# A nanobody against the iron transporter FeoA

The surface this nanobody covers on the bacterial iron transporter FeoA is the edge of a beta strand, together with the helices beside it. The strand offers backbone hydrogen bonds and a glutamate. Next to it, leucines and a methionine form a hydrophobic patch bordered by a lysine. All structures and binding outcomes here come from a prediction model, and none is measured in an experiment.

The target sequence: MVNLTEIKEHKSCRIVEIRGGKELIRKLDSLGVRPGVKITKISSHFLKGPVTIHAGCTELALGHGMAKQIIVEG

The starting nanobody: QLQLVESGGGLVQAGGSMRLSCAASGSISGYEMGWHRQAPGKQRELVAAIRDGSITYDDSVKGRFTISRDNTKNTVYLQMNSLKVEDTAVYYCARSKIDGGIYIRYWGQGTQVTVSS

Here is the predicted structure of the unmutated complex.
Amino acid sequence: MVNLTEIKEHKSCRIVEIRGGKELIRKLDSLGVRPGVKITKISSHFLKGPVTIHAGCTELALGHGMAKQIIVEG
Amino acid sequence: QLQLVESGGGLVQAGGSMRLSCAASGSISGYEMGWHRQAPGKQRELVAAIRDGSITYDDSVKGRFTISRDNTKNTVYLQMNSLKVEDTAVYYCARSKIDGGIYIRYWGQGTQVTVSS
């Protein structure tokens, strides 16, 4: 298992766990980002920049720290 | 869930015109709306965006394409004139917002535009 910052661009994976506070978990769930959901990484900076993902028709740009809290199947 | 449905695409000869529409299932007022396109083998790129009195166009379409919106119909339009073969692509509608430090964009399924010489 790895976090969202550790997967390659254009890779699809399933979310295993979201680590962080209940507010973060609820916010991401409301946007369709929750355990079991398949997402695709669209881009990331190699130096702690934001991470862009697709979950269905939804695209999200997440801060690096937030992306580290999202655990995926490696 | 918000849905964006593009229509109006098809086959057109170079030099011709075409109007794309994007009907949203919810309000577009207060959001940035945009058209993007993806040609075969290329990355999806911004064509035009509209936000509260501000409009942006990619340089390759300035003077030829016009984005507009009708908030009462929750619809965004792209008028495309003087079409070129290089305008051939799948055109996607998008609605965007920043909420709580997260950039959120919803995509439509796309409509094919093919410009023949």

Residues are numbered sequentially along each chain, not by an antibody scheme. The nanobody lays its CDR3 loop along the target strand, pairing backbone to backbone: its Tyr103 with FeoA's Ala61, its Arg105 with Glu59, and its framework residue Trp107 with Cys57, just before the strand. The binder's Ile102 and Ile104 cover the hydrophobic patch, and its Tyr106 rests on target Thr58. Salt bridges join binder Asp99 to target Lys27 and binder Arg105 to target Glu59.

We compare each mutant with the parent sequence, meaning the best design up to that point.

1. We begin in CDR3 with Ile102Ala, which is predicted to bind worse. In the parent sequence, the isoleucine lies against target Lys27, Leu31, Leu60, Leu62 and Met66, reaching both the helices and the strand. With alanine there, the nanobody cannot be placed reliably on FeoA. A lone methyl group probably leaves too much of the patch uncovered, and we keep isoleucine.

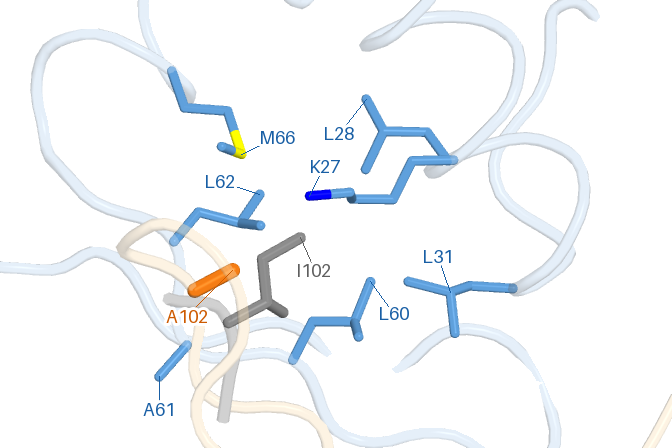
Ile102Ala, with the old side chain in gray, the new one in orange, and target residues including Leu31, Leu60, Leu62 and Met66 in blue. Here and below, any dashes link polar atoms that lie close in one sampled model; the text goes by what most predictions agree on, which may be fewer bonds.

2. Arg105Asp, further along CDR3, is predicted to be deleterious. Arginine engages target Glu59 through backbone pairing, side-chain packing and a salt bridge. The mutant gives no trustworthy complex to inspect, but we can infer that an acid facing another acid turns attraction into repulsion. Arginine stays.

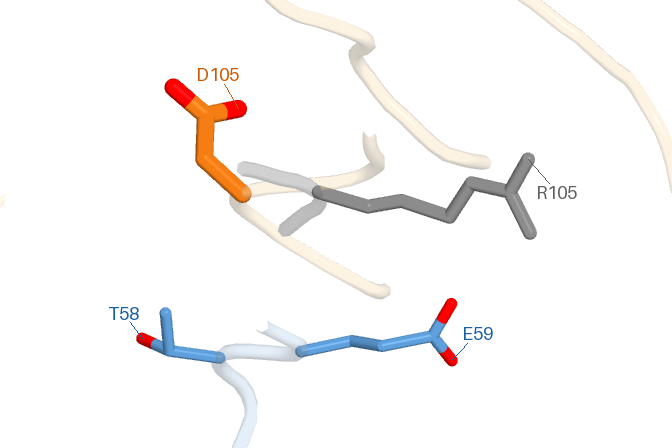
Arg105Asp beside target Thr58 and Glu59, with the mutant laid onto the pose of the parent sequence.

3. For Asp99Glu, also in CDR3, the predicted effect is neutral. Aspartate forms a salt bridge with target Lys27, whereas the longer glutamate only grazes it. The negative charge survives, so perhaps the exact geometry of that bridge matters little. With nothing gained, the parent sequence is unchanged.

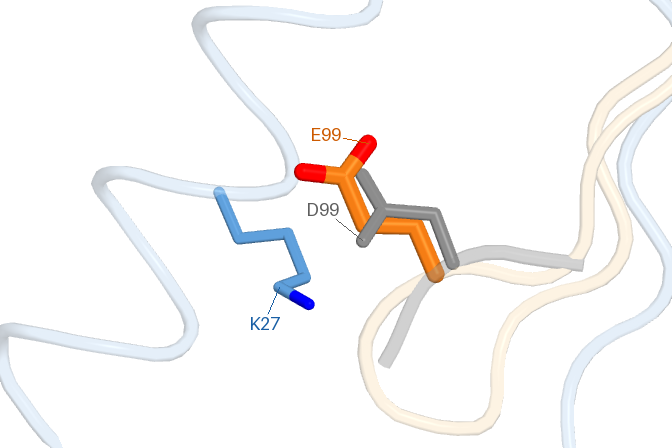
Asp99Glu and target Lys27.

4. With Ile104Asn, the nanobody is predicted to bind more weakly. This CDR3 isoleucine nestles against target Leu31 and Leu60, and once it is replaced the binding mode becomes uncertain. Asparagine is similar in size, but leucine side chains offer its amide no hydrogen bonds, which plausibly accounts for the loss. We set this change aside.

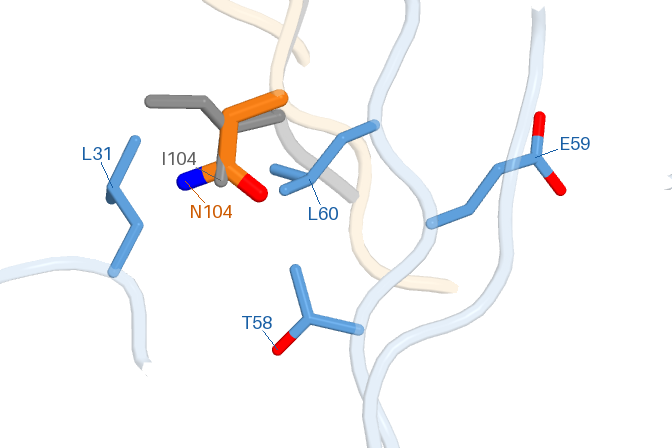
Ile104Asn among target Leu31, Thr58, Glu59 and Leu60.

5. Arg105His has a negative predicted effect. Where arginine reaches target Glu59 and pairs with its charge, histidine leaves us without a dependable model of the complex. It is shorter and mostly uncharged at neutral pH, so it is probably a poor partner for the carboxylate. The parent sequence stands.

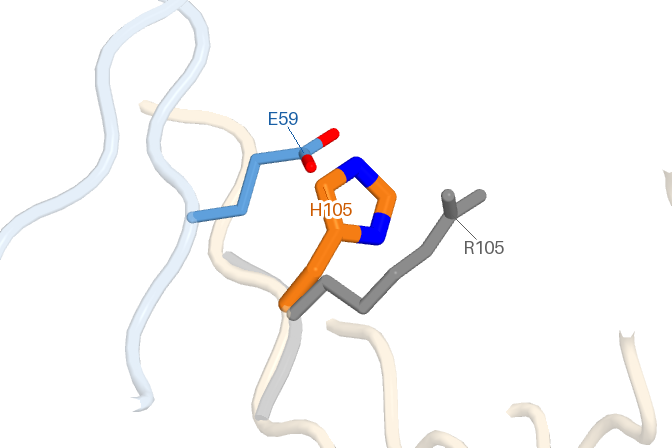
Arg105His next to target Glu59.

6. Asp99Asn is predicted to bind worse. The amide keeps roughly the shape of the aspartate that bridges to target Lys27, but it drops the charge, and no convincing arrangement of the two proteins emerges. Recall that glutamate is tolerated here. Together, these mutants suggest that negative charge near the lysine is what counts, and aspartate remains.

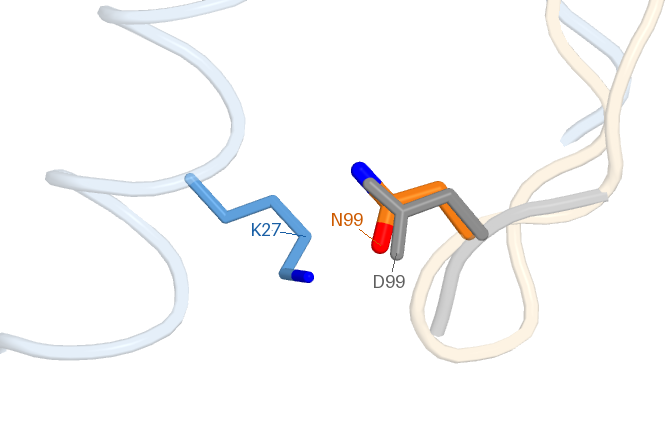
Asp99Asn alongside target Lys27.

7. Tyr103Phe, in CDR3, is predicted to bind better. Either residue pairs its backbone with target Ala61 and packs against it, so the contacts do not explain the gain. One possibility is that a ring without a hydroxyl is easier to bury against a small nonpolar residue. Phe103 enters the parent sequence.

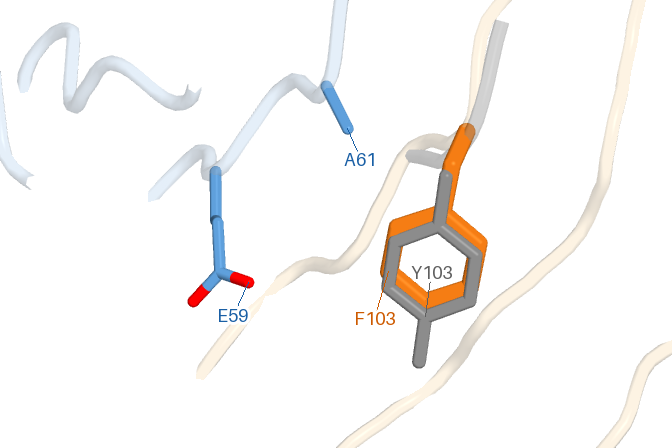
Tyr103Phe with target Glu59 and Ala61.

8. Arg105Met is predicted to be strongly deleterious. Methionine is long and flexible, so in principle it could imitate arginine's packing on target Glu59, but it cannot form the salt bridge. The mutant finds no reliable position on FeoA, which suggests that length without charge is insufficient. We retain arginine.

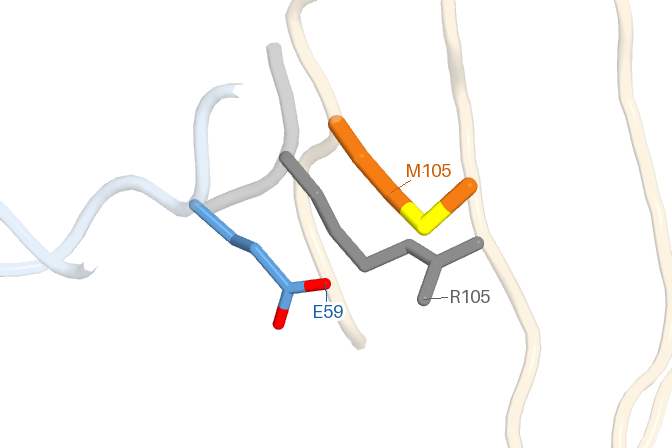
Arg105Met beside target Glu59.

9. For Ile104Phe, the predicted effect is negative. Isoleucine touches target Leu31 and Leu60, while phenylalanine keeps only Leu31. Notice that the neighbours are affected too: binder Ile102 loses target Leu31, and binder Arg105 no longer packs against Glu59. The larger ring seems to nudge the loop out of its close fit, and it is not carried forward.

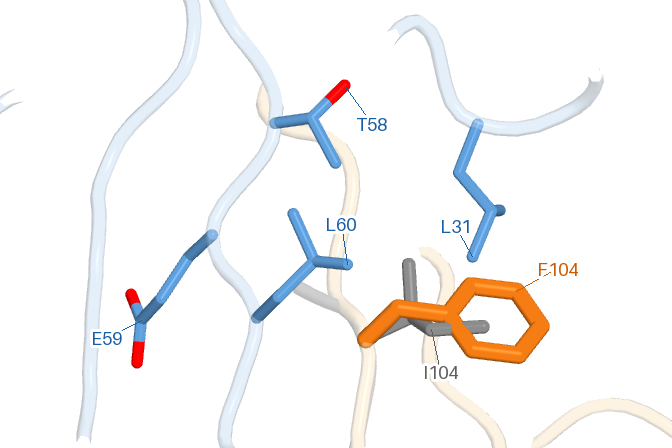
Ile104Phe amid target Leu31, Thr58, Glu59 and Leu60.

10. Now we move to CDR1, where Met33Pro is predicted to be beneficial. Neither residue makes a lasting contact with FeoA, so the interface offers no direct explanation. Proline restricts the backbone and might help hold the binder's loops in a suitable shape, though that is conjecture. The parent sequence now carries Pro33 and Phe103.

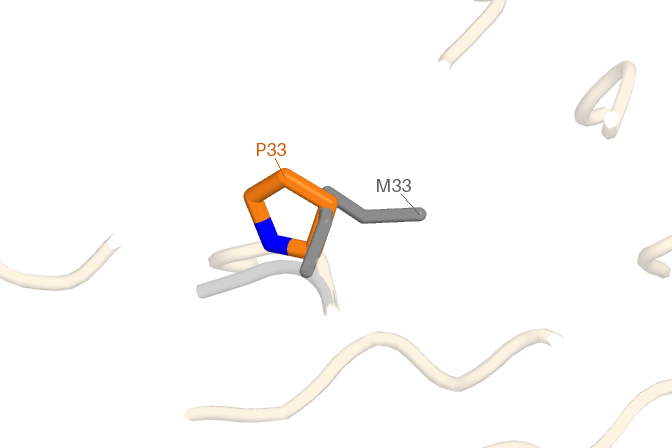
Met33Pro, with no target residue close enough to be drawn.

11. Arg51His, in CDR2, is predicted to be neutral. This position has no consistent contact with the target before or after the change, which may be why it can give up both length and charge at no evident cost. The parent sequence keeps Arg51.

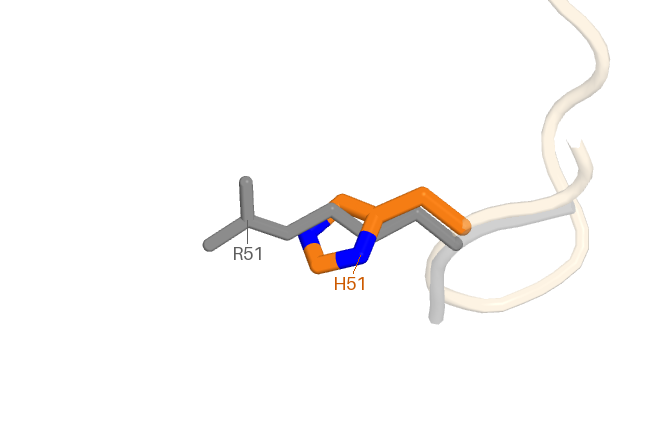
Arg51His, with no target residue near enough to show.

12. With Arg105Asn, the nanobody is predicted to bind far more weakly. Arginine's packing and salt bridge with target Glu59 give way to a complex too uncertain to interpret. Asparagine can donate hydrogen bonds, but it is short and neutral, so polarity alone appears to be no substitute. We leave the parent sequence as it is.

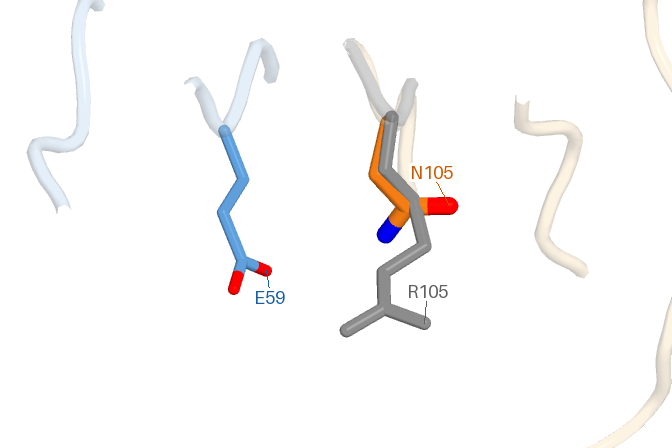
Arg105Asn and target Glu59.

13. Phe103Glu has a large negative predicted effect. The backbone hydrogen bond to target Ala61 survives, but the packing on that alanine disappears, as does the packing of binder Arg105 on target Glu59. The ring therefore seems to contribute something beyond strand pairing, and a new acid near Glu59 may add repulsion. Phenylalanine stays.

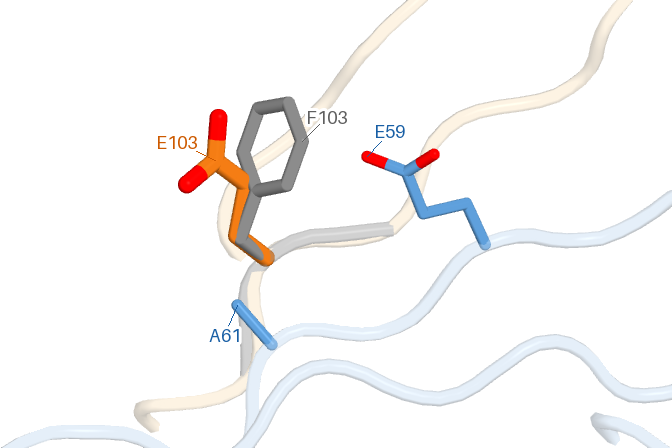
Phe103Glu near target Glu59 and Ala61.

14. Ile102Tyr is predicted to be deleterious. In the current parent sequence, isoleucine sits against target Leu60, Leu62 and Met66. Tyrosine keeps these and adds Leu24 and Lys27. Elsewhere, binder Gln1 picks up target Leu31, while binder Ile104 loses target Leu60. The wider footprint may come at the expense of a snug fit next door, and we keep isoleucine.

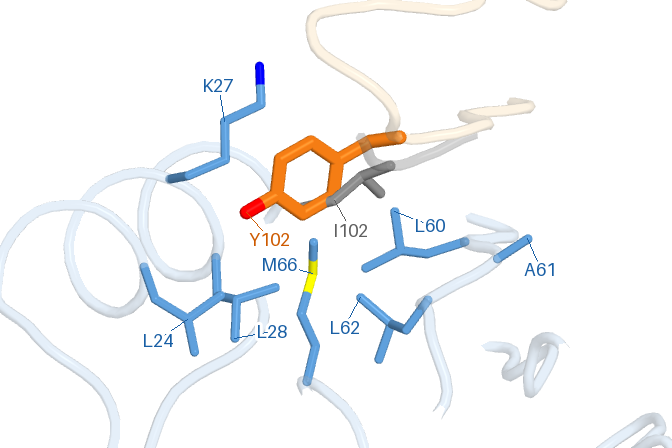
Ile102Tyr among target residues including Leu24, Lys27, Leu60, Leu62 and Met66.

15. Arg105His comes up again, now alongside Pro33 and Phe103, and this mutant is predicted to bind much worse. As before, replacing the salt-bridge partner of target Glu59 leaves the nanobody without a credible placement. The gains made elsewhere apparently cannot cover for arginine, which remains.

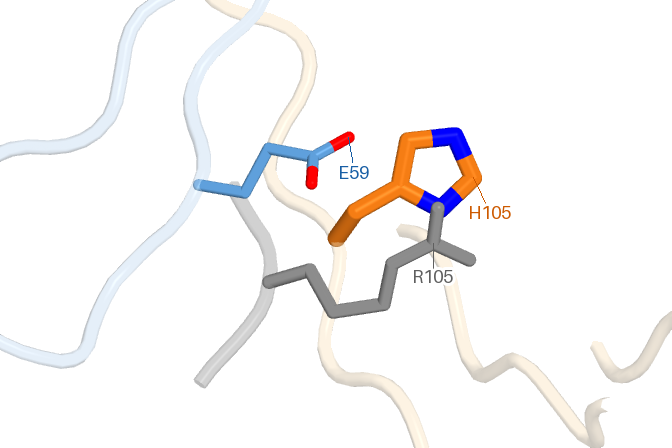
Arg105His shown with target Glu59.

16. The predicted effect of Ile102Leu is negative. Leucine holds on to target Leu62 and touches Lys27, but gives up isoleucine's contacts with Leu60 and Met66. Since the two side chains are isomers with similar hydrophobicity, the likely difference is shape: isoleucine branches closer to the backbone. This change is dropped.

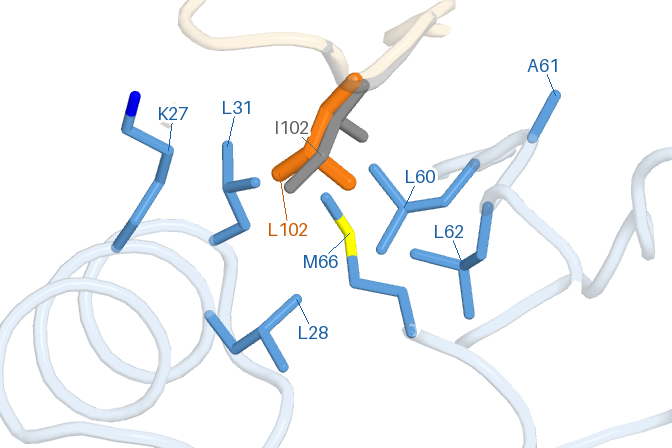
Ile102Leu with target residues including Lys27, Leu60, Leu62 and Met66.

17. Gly100Ala, in CDR3, is predicted to leave binding about the same. Both residues merely brush target Met66, although binder Asp99 gains some packing against target Lys27 in the mutant. The loop seems to have room for a methyl group without profiting from it, so the parent sequence retains glycine.

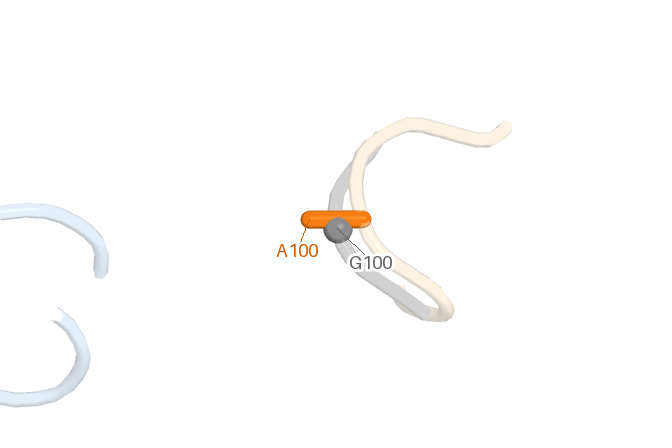
Gly100Ala, with no target residue within drawing distance.

18. With Tyr106His, at the end of CDR3, the nanobody is predicted to bind more tightly. Tyrosine simply leans on target Thr58, whereas histidine preserves that packing and adds a hydrogen bond to it. A compact ring with nitrogens that can donate or accept suits a threonine, and the new bond is the likely source of the gain. His106 joins the parent sequence.

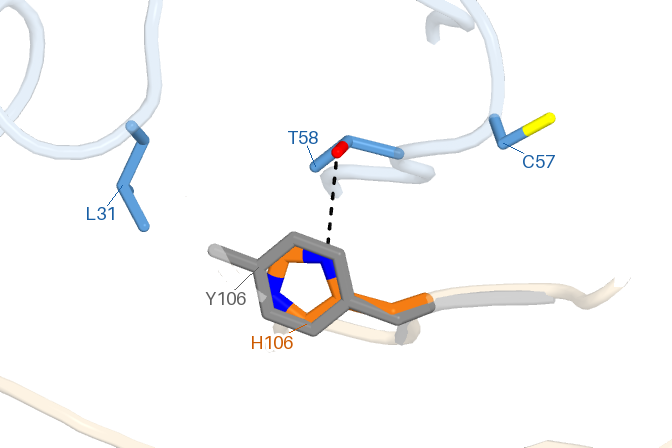
Tyr106His beside target Leu31, Cys57 and Thr58.

19. Ile104Tyr is predicted to be highly deleterious. In place of isoleucine's fit against target Leu31 and Leu60, we get no well-defined complex. Tyrosine combines bulk like phenylalanine's with a polar group, and the earlier mutants at this position suggest that the leucines accommodate neither well. Isoleucine is kept.

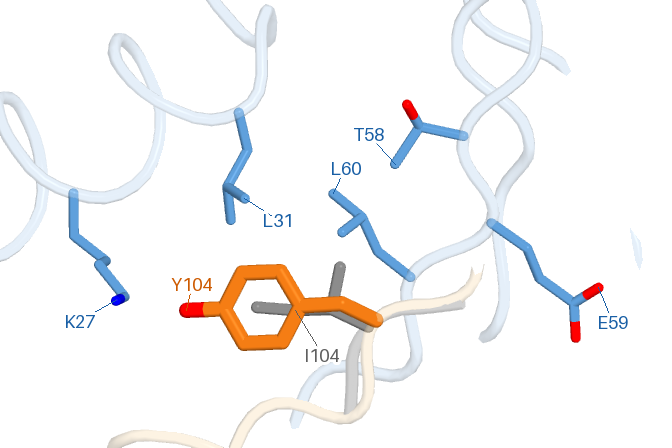
Ile104Tyr among target Lys27, Leu31, Thr58, Glu59 and Leu60.

The best design overall is Met33Pro + Tyr103Phe + Tyr106His. It is predicted to bind far better than the starting nanobody, although confidence in its modelled interface is only moderate.

Its sequence: QLQLVESGGGLVQAGGSMRLSCAASGSISGYEPGWHRQAPGKQRELVAAIRDGSITYDDSVKGRFTISRDNTKNTVYLQMNSLKVEDTAVYYCARSKIDGGIFIRHWGQGTQVTVSS

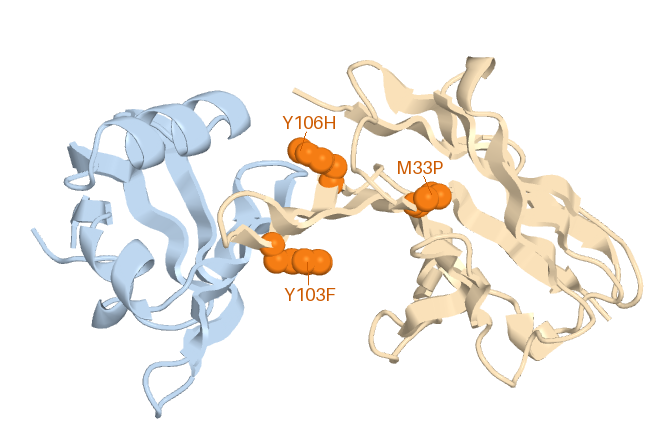
The whole final complex, with FeoA in pale blue, the nanobody in pale orange, and the side chains from Met33Pro + Tyr103Phe + Tyr106His as orange spheres.

So what does FeoA want from a binder? The predictions favor a segment that pairs with its strand edge, with binder positions 103, 105 and 107 hydrogen bonding to the backbone of target Ala61, Glu59 and Cys57. Along that segment, they favor a nonpolar phenylalanine ring at 103, a long, positive arginine at 105 for target Glu59, and a histidine at 106 that both packs and hydrogen bonds with target Thr58. Over the hydrophobic patch, they prefer isoleucine at binder positions 102 and 104, and near target Lys27 an acid at binder position 99. Proline at binder position 33 also helps, without any steady contact.

The changes to avoid, by the same predictions, are replacing Arg105 with a neutral or acidic residue, removing the charge at 99, and putting an acid at 103. At 102, a smaller, larger or differently branched side chain is disfavored, as is a polar or aromatic one at 104. On that patch, shape appears to matter along with hydrophobicity.